Engineer: The target is a PqqD family protein from Actinomycetes.

Target sequence: MRVRRAPVLDEVVRGEEAVVLVQGQILRVSALAHSVRELTADWTDLGDLAVALAARHGEPEGDPVELLRAVVADLEAAGLVETESPSQP

Starting binder: MTEEQKEIALIFARIMGADDPSDVVPIATIDELSNNPEKAAKKAVEYLKNNYGKSKESVLKKVDELAKKYPDKSDLFDKFKKAVEEVYS

Backbone model:
């Protein structure tokens, strides 16, 4: 699975705080969610993303890839990221 | 968003999302923030009470702390205080 940040209408970043404007809705994003978007300007492997996030935010409790998969699903549902599954050969 | 709208959006994010572990928190629509800030403030206080069980005293303490940081936004914080009285009445 690969992840890329989705375009938004506006974004405000003040330190570790971020809000985004998506289709007239203002959303507060967590520091973790902001880092996901910041690290995924281009299509980024989920495993590589988990490593980069752990370097910034510390090791999570549990499986880092599975926890990140849940975070990415929430962000995708909000229109904040896009996901790409590997093609079958 | 204007610079003023961005600052107001960050204030709402700090009130609604400061202790929220969620990666995405809906704050308001841009129309509510611009044209009906009393409604936006009431929704924010309802969110804190209903989703996180915050006490009236806890919410007022947070509002007062932020009001000291934003002395030029006294009208907004008056709206939050009125919203607290309505929601916790």

Analyst: All structures and outcomes here are computed predictions, not measurements.

Engineer: How do the binder changes Ser22Gln, Asp23Val and Pro26Val fare?

Analyst: The candidate ranks lower than the start. In the binder's loop, Gln22 loses a backbone hydrogen bond to target Arg28. Val23 keeps its backbone pairing with target Ser30 but lacks aspartate's side-chain bond to it. On the strand, Val26 rests against target Leu27 as proline does, so the loop may be responsible.

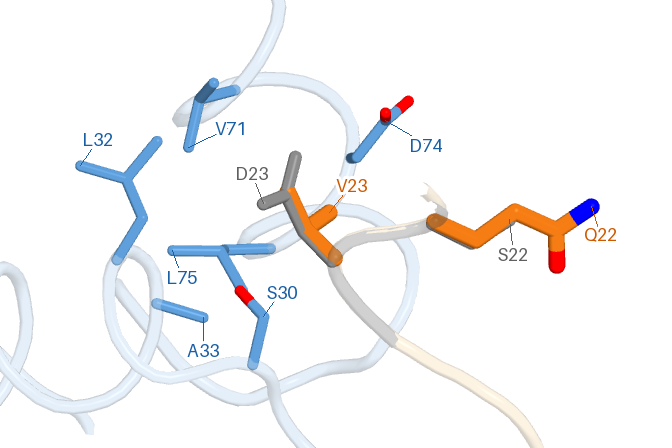
Asp23Val and Ser22Gln, with old side chains gray, new ones orange, and target residues including Ser30, Val71 and Asp74 blue. The close-ups each come from a single predicted structure, whose polar contacts are dashed; only those that persist from model to model count as bonds in the text.

Engineer: What about Arg14Leu, Asp23Pro and Ile30Glu?

Analyst: The ranking barely moves, so the start remains the current lead. Pro23 lies against target Val71 and Asp74 and removes a negative charge beside the latter. Meanwhile, Leu14 in the first helix gives up a salt bridge to target Glu17, and Glu30 in the second loses packing against target Gly24. Gains and losses may cancel.

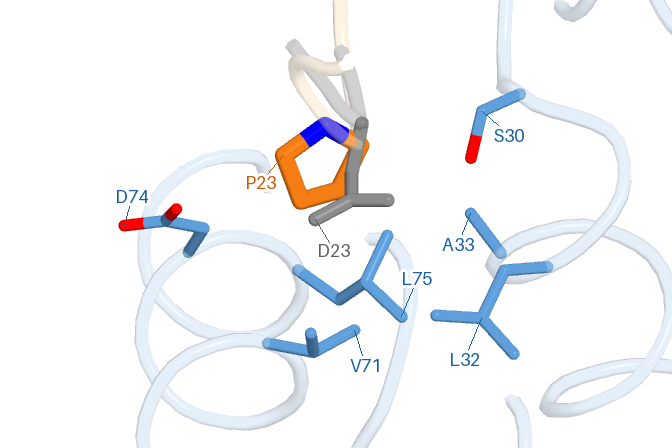
Asp23Pro beside target Ser30, Val71 and Asp74.

Engineer: And Glu3Lys, Ser22Pro and Ala28Pro?

Analyst: Together they are predicted to destabilize the complex. Proline has no amide hydrogen, and Pro28 loses the strand's backbone bond to target Ile26. Lys3 also forfeits a salt bridge to target Arg14, and Pro22 a bond to target Arg28, so no single cause stands out.

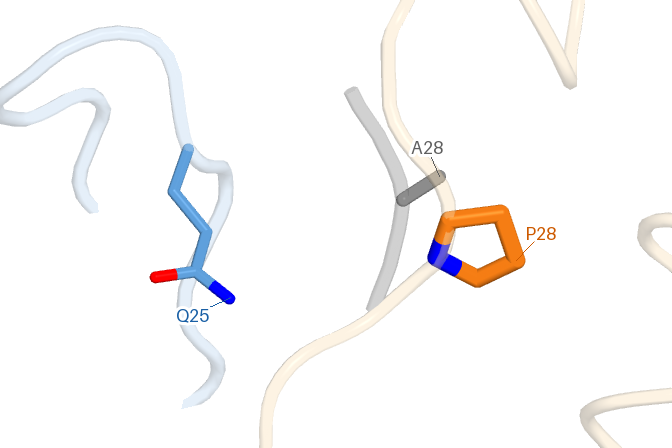
Ala28Pro near target Gln25.

Engineer: What happens with Ala9Leu, Leu10Thr and Ser22Pro?

Analyst: That combination ranks lower. In the first helix, Leu9 gains contact with target Val19, but the smaller, more polar Thr10 lets go of target Val12. Pro22 again lacks the bond to target Arg28.

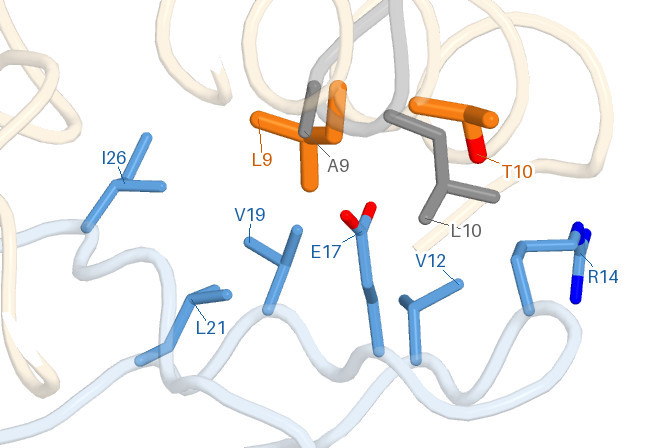
Leu10Thr and Ala9Leu with target Val12, Arg14, Val19 and Ile26.

Engineer: How about Ala13Leu, Val24Ile and Ala28Met?

Analyst: It is roughly a tie, and the changes are dropped. Each larger side chain reaches further: Leu13 to target Val19, Ile24 to target Asp74 and Leu75, and Met28 onto target Ile26. Losses elsewhere, including binder Glu3's salt bridge, may offset that packing.

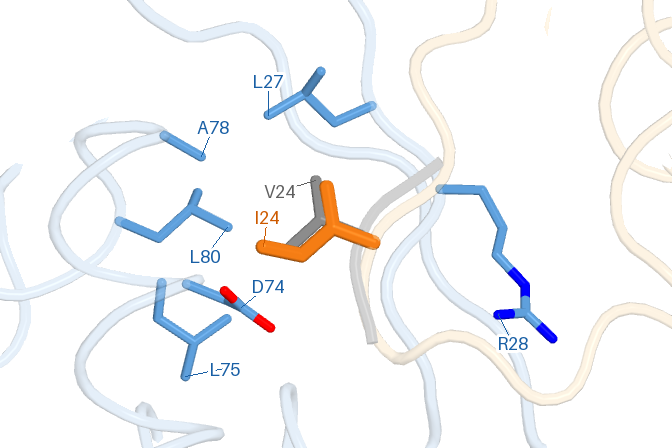
Val24Ile among target Leu27, Asp74, Leu75 and Leu80.

Engineer: And Arg14Tyr, Val24Thr and Ala28Met?

Analyst: This candidate ranks lower than the current lead. Binder Val24 nestles against target Leu27 and Leu80, whereas the similarly sized threonine only grazes them, suggesting that a hydroxyl suits this hydrophobic patch poorly. Tyr14 also loses the salt bridge to target Glu17, while Met28 keeps its strand pairing.

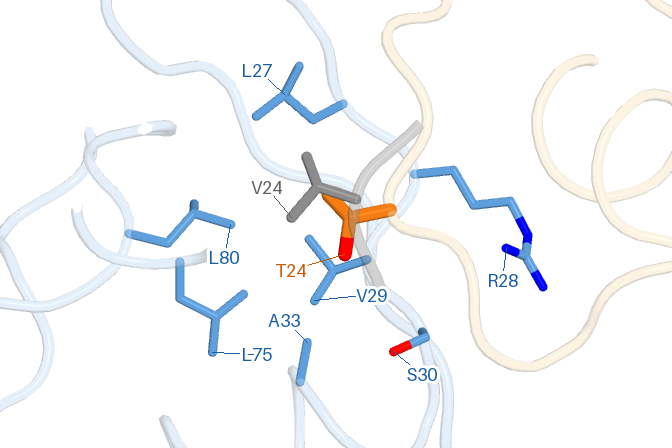
Val24Thr with target Leu27, Leu75 and Leu80.

Engineer: What do Leu10Tyr, Gly17His and Ile30Val do?

Analyst: They are predicted to destabilize the complex. His17 gains a hydrogen bond to target Glu17, but binder Arg14 loses its salt bridge there. Tyr10 no longer touches target Val12, and Val30 loses the backbone bond to target Gly24.

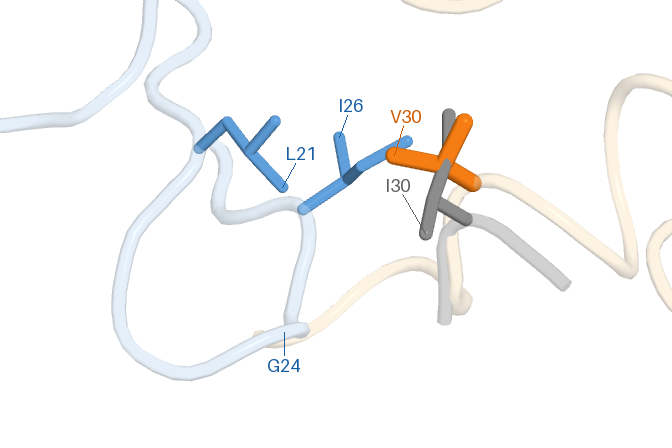
Ile30Val beside target Leu21, Gly24 and Ile26.

Engineer: Where do Arg14Phe, Asp23Glu and Val25Arg land?

Analyst: Lower in the ranking. Arg25 keeps the backbone pairing with target Arg28 but loses valine's packing against it, plausibly because both are positive. Glu23 retains the bonds to target Ser30, and Phe14 trades a salt bridge for contact with target Arg14.

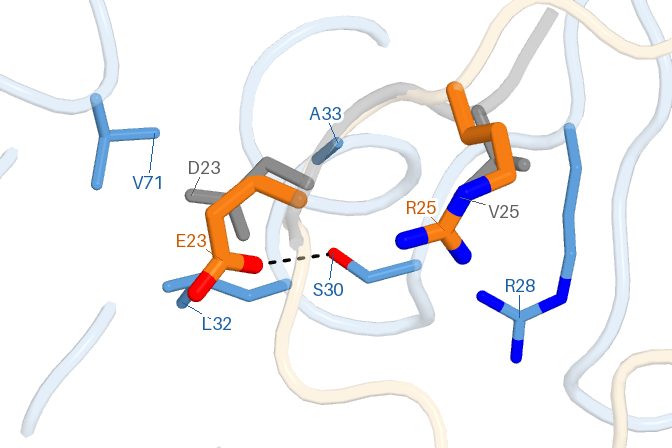
Asp23Glu and Val25Arg with target Arg28, Ser30, Leu32 and Val71.

Engineer: What about Asp23Pro, Val25Ile and Ile27Leu?

Analyst: This candidate ranks higher and becomes the current lead. Pro23 replaces a likely repulsion from target Asp74 with packing, keeps the backbone bond to target Ser30, and may stiffen the loop. Ile25 preserves valine's contacts with target Arg28, while binder Leu27 adds target Val19 and Leu27. The changes' individual shares are unknown.

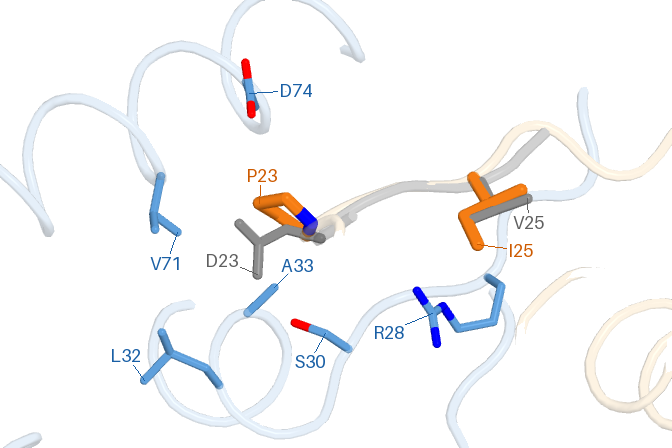
Asp23Pro and Val25Ile with target Arg28, Ser30, Val71 and Asp74.

Engineer: On that lead, how do Lys6Arg, Ala9Lys and Ala13Tyr fare?

Analyst: They rank far lower, with no reliable placement of the binder. In the lead, binder Lys6 touches target Val12 and binder Ala13 sits against target Arg28. Bulkier residues might crowd this helix face, although leucine at 13 is tolerated in an earlier candidate.

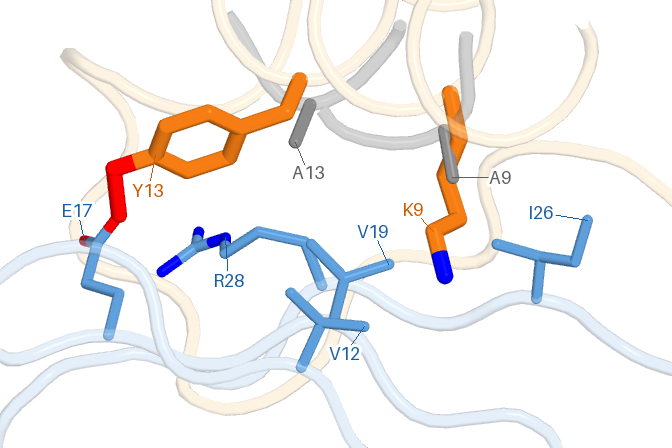
Ala13Tyr and Ala9Lys with target Val19, Ile26 and Arg28.

Engineer: And Arg14His, Pro23Asn and Leu27Phe?

Analyst: A large destabilization is predicted. Asn23 gains hydrogen bonds to target Ser30 and Asp74 but loses proline's packing on the latter. Phe27 loses target Val19, and His14 only brushes target Glu17. The new polar bonds apparently cannot make up for the lost fit.

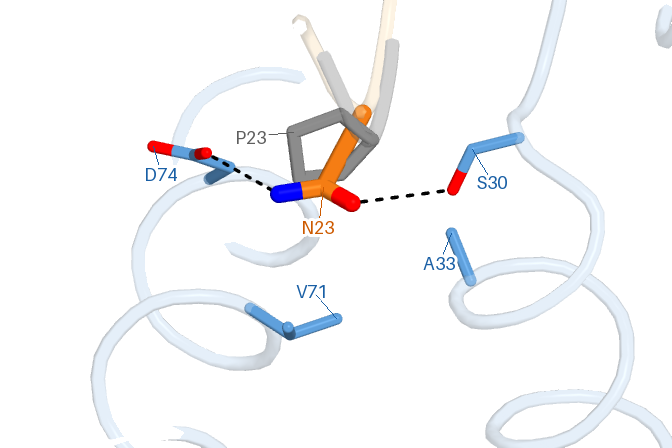
Pro23Asn near target Ser30, Val71 and Asp74.

Engineer: What does Arg14Leu do alone?

Analyst: It is predicted to stabilize the complex and is carried forward. The salt bridge to target Glu17 disappears and leucine finds no lasting partner on the target, so the contacts don't explain the gain. That bridge is evidently dispensable here.

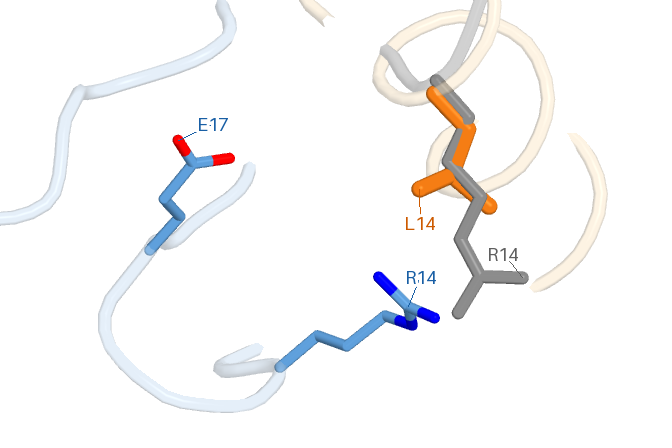
The binder's Arg14Leu near target Arg14 and Glu17.

Engineer: How about Leu33Gln?

Analyst: The candidate ranks much lower. Leu33, in the binder's second helix, leans on target Ile26, and polar glutamine abandons that contact. The binder's strand also loses packing against target Val19 and Leu27, suggesting that this leucine supports a wider hydrophobic cluster.

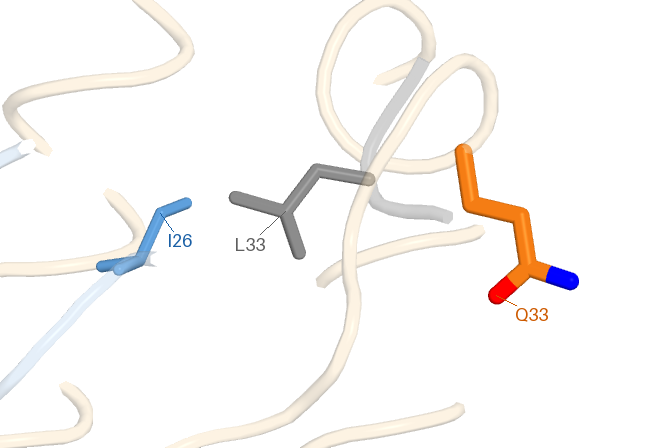
Leu33Gln beside target Ile26.

Engineer: What happens with Leu14Glu, Pro23Gly and Val24Ile?

Analyst: They are predicted to destabilize the complex sharply. Glu14 forms a salt bridge with target Arg14, but Gly23 has no side chain to cover target Val71 and Asp74, and Ile24 loses target Ala78. Since Val24Ile also appears in a tie, a looser glycine loop is a plausible cause.

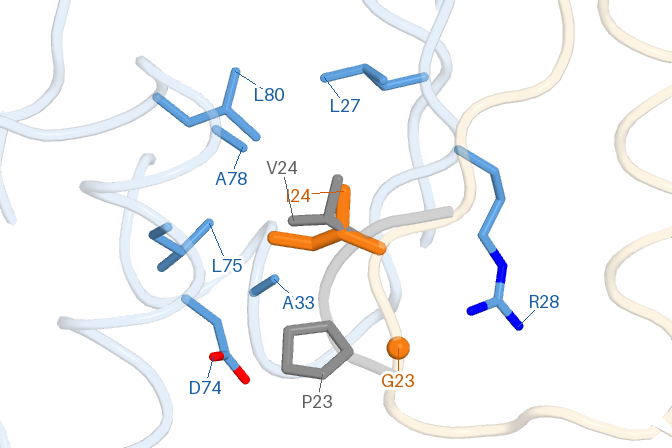
Val24Ile and Pro23Gly with target Leu27, Asp74, Leu75, Ala78 and Leu80.

Engineer: And Ile30Leu, Tyr52Gln and Lys81Arg?

Analyst: These rank higher, and all three join the current lead. Leu30 keeps the backbone bond to target Gly24 while its packing shifts from that glycine to hydrophobic target Leu21 and Ile26. That may explain the gain, though binder positions 52 and 81, which make no persistent target contact, could act through the fold.

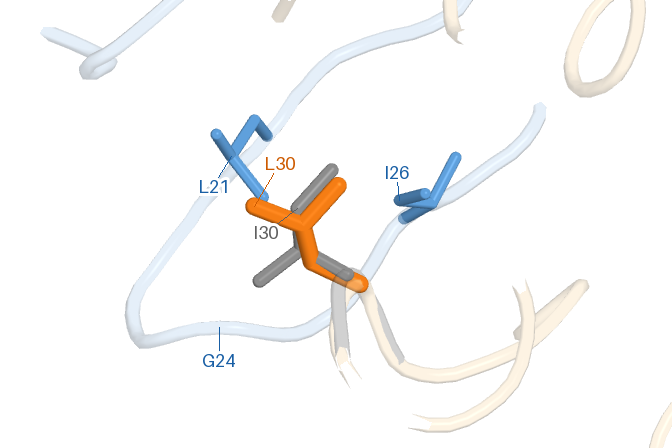
Ile30Leu with target Leu21, Gly24 and Ile26.

Engineer: Where does Ala28Gln land?

Analyst: Far lower. Gln28 loses the backbone pairing with target Ile26, and binder Leu27 gains a bond to target Gln25 while leaving target Val19. The strand seems to shift. Size alone is an unlikely reason, since methionine here keeps the pairing.

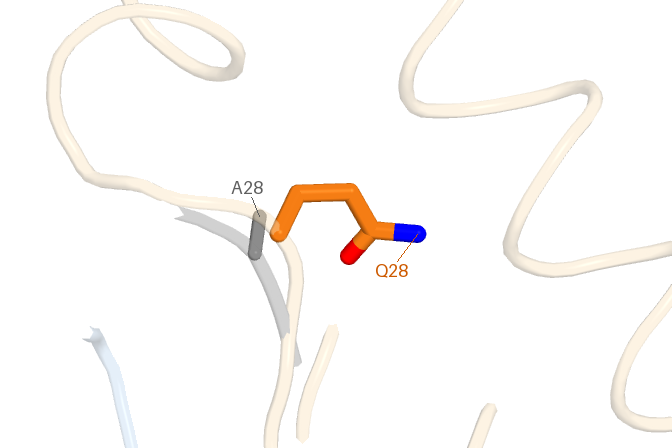
Ala28Gln on the binder, with no target residue near enough to draw.

Engineer: What about Pro23Phe?

Analyst: It ranks much lower, and the predictions yield no trustworthy arrangement of the complex. Compact proline fits against target Val71 and Asp74. An aromatic ring may be too large there, or the loop may miss proline's rigidity.

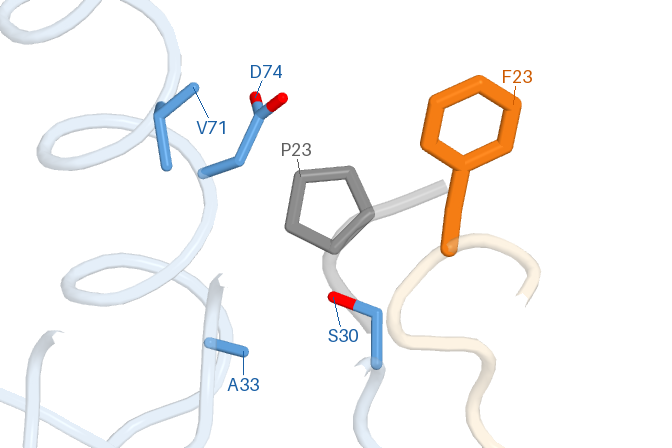
Pro23Phe with target Ser30, Ala33, Val71 and Asp74.

Engineer: And Leu14Tyr, Pro21Glu and Leu27Glu?

Analyst: Strong destabilization is predicted, and the binder's position becomes uncertain. In the lead, binder positions 14 and 21 hardly engage the target, whereas binder Leu27 sits among target Val19, Ile26, Leu27 and Arg28. A charge in that largely hydrophobic site is the likeliest cause, though it isn't isolated.

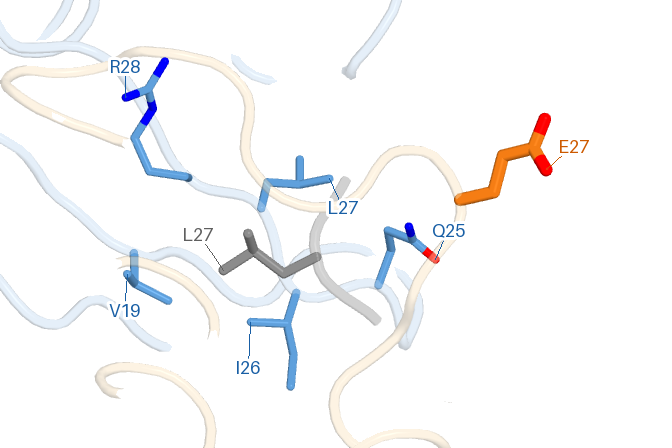
Leu27Glu laid onto the earlier design's pose, with target Val19, Ile26, Leu27 and Arg28.

Engineer: Which design is best overall?

Analyst: The one carrying Arg14Leu, Asp23Pro, Val25Ile, Ile27Leu, Ile30Leu, Tyr52Gln and Lys81Arg. It ranks far higher than the start, with a confidently predicted interface.

Its sequence: MTEEQKEIALIFALIMGADDPSPVIPLATLDELSNNPEKAAKKAVEYLKNNQGKSKESVLKKVDELAKKYPDKSDLFDKFRKAVEEVYS

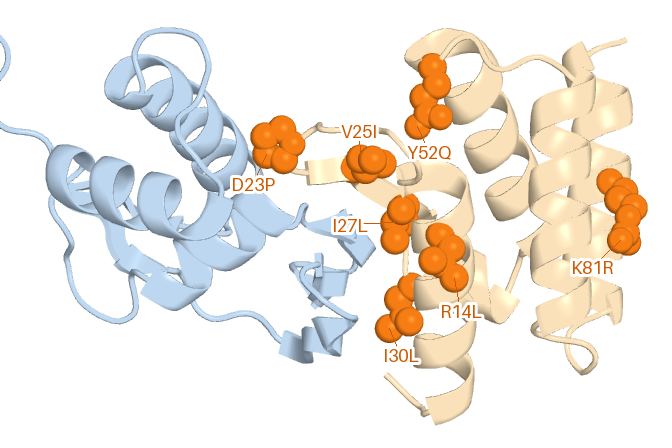
The final complex, with the target pale blue, the binder pale orange, and side chains that differ from the start as orange spheres.

Engineer: What does this target want from a binder?

Analyst: The predictions favor backbone pairing surrounded by hydrophobic packing. Binder positions 23, 25, 27, 28 and 30 hydrogen-bond along the target's backbone at Ser30, Arg28, Ile26 and Gly24.

The favored side chains are proline at 23 against target Val71 and Asp74, valine at 24 in the patch around target Leu75 and Leu80, and isoleucine at 25 over target Arg28. Alanine suits 28, and leucines at 27, 30 and 33 gather around target Ile26. On the first helix, Leu10 covers target Val12, and leucine outranks arginine at 14.

The predictions disfavor phenylalanine at 23 and glutamine at 28 or 33. Less directly, combined changes argue against glycine or asparagine at 23, threonine at 24, arginine at 25, glutamate at 27 and proline at 22 or 28. They also favor keeping snug nonpolar contacts over trading them for salt bridges or hydrogen bonds.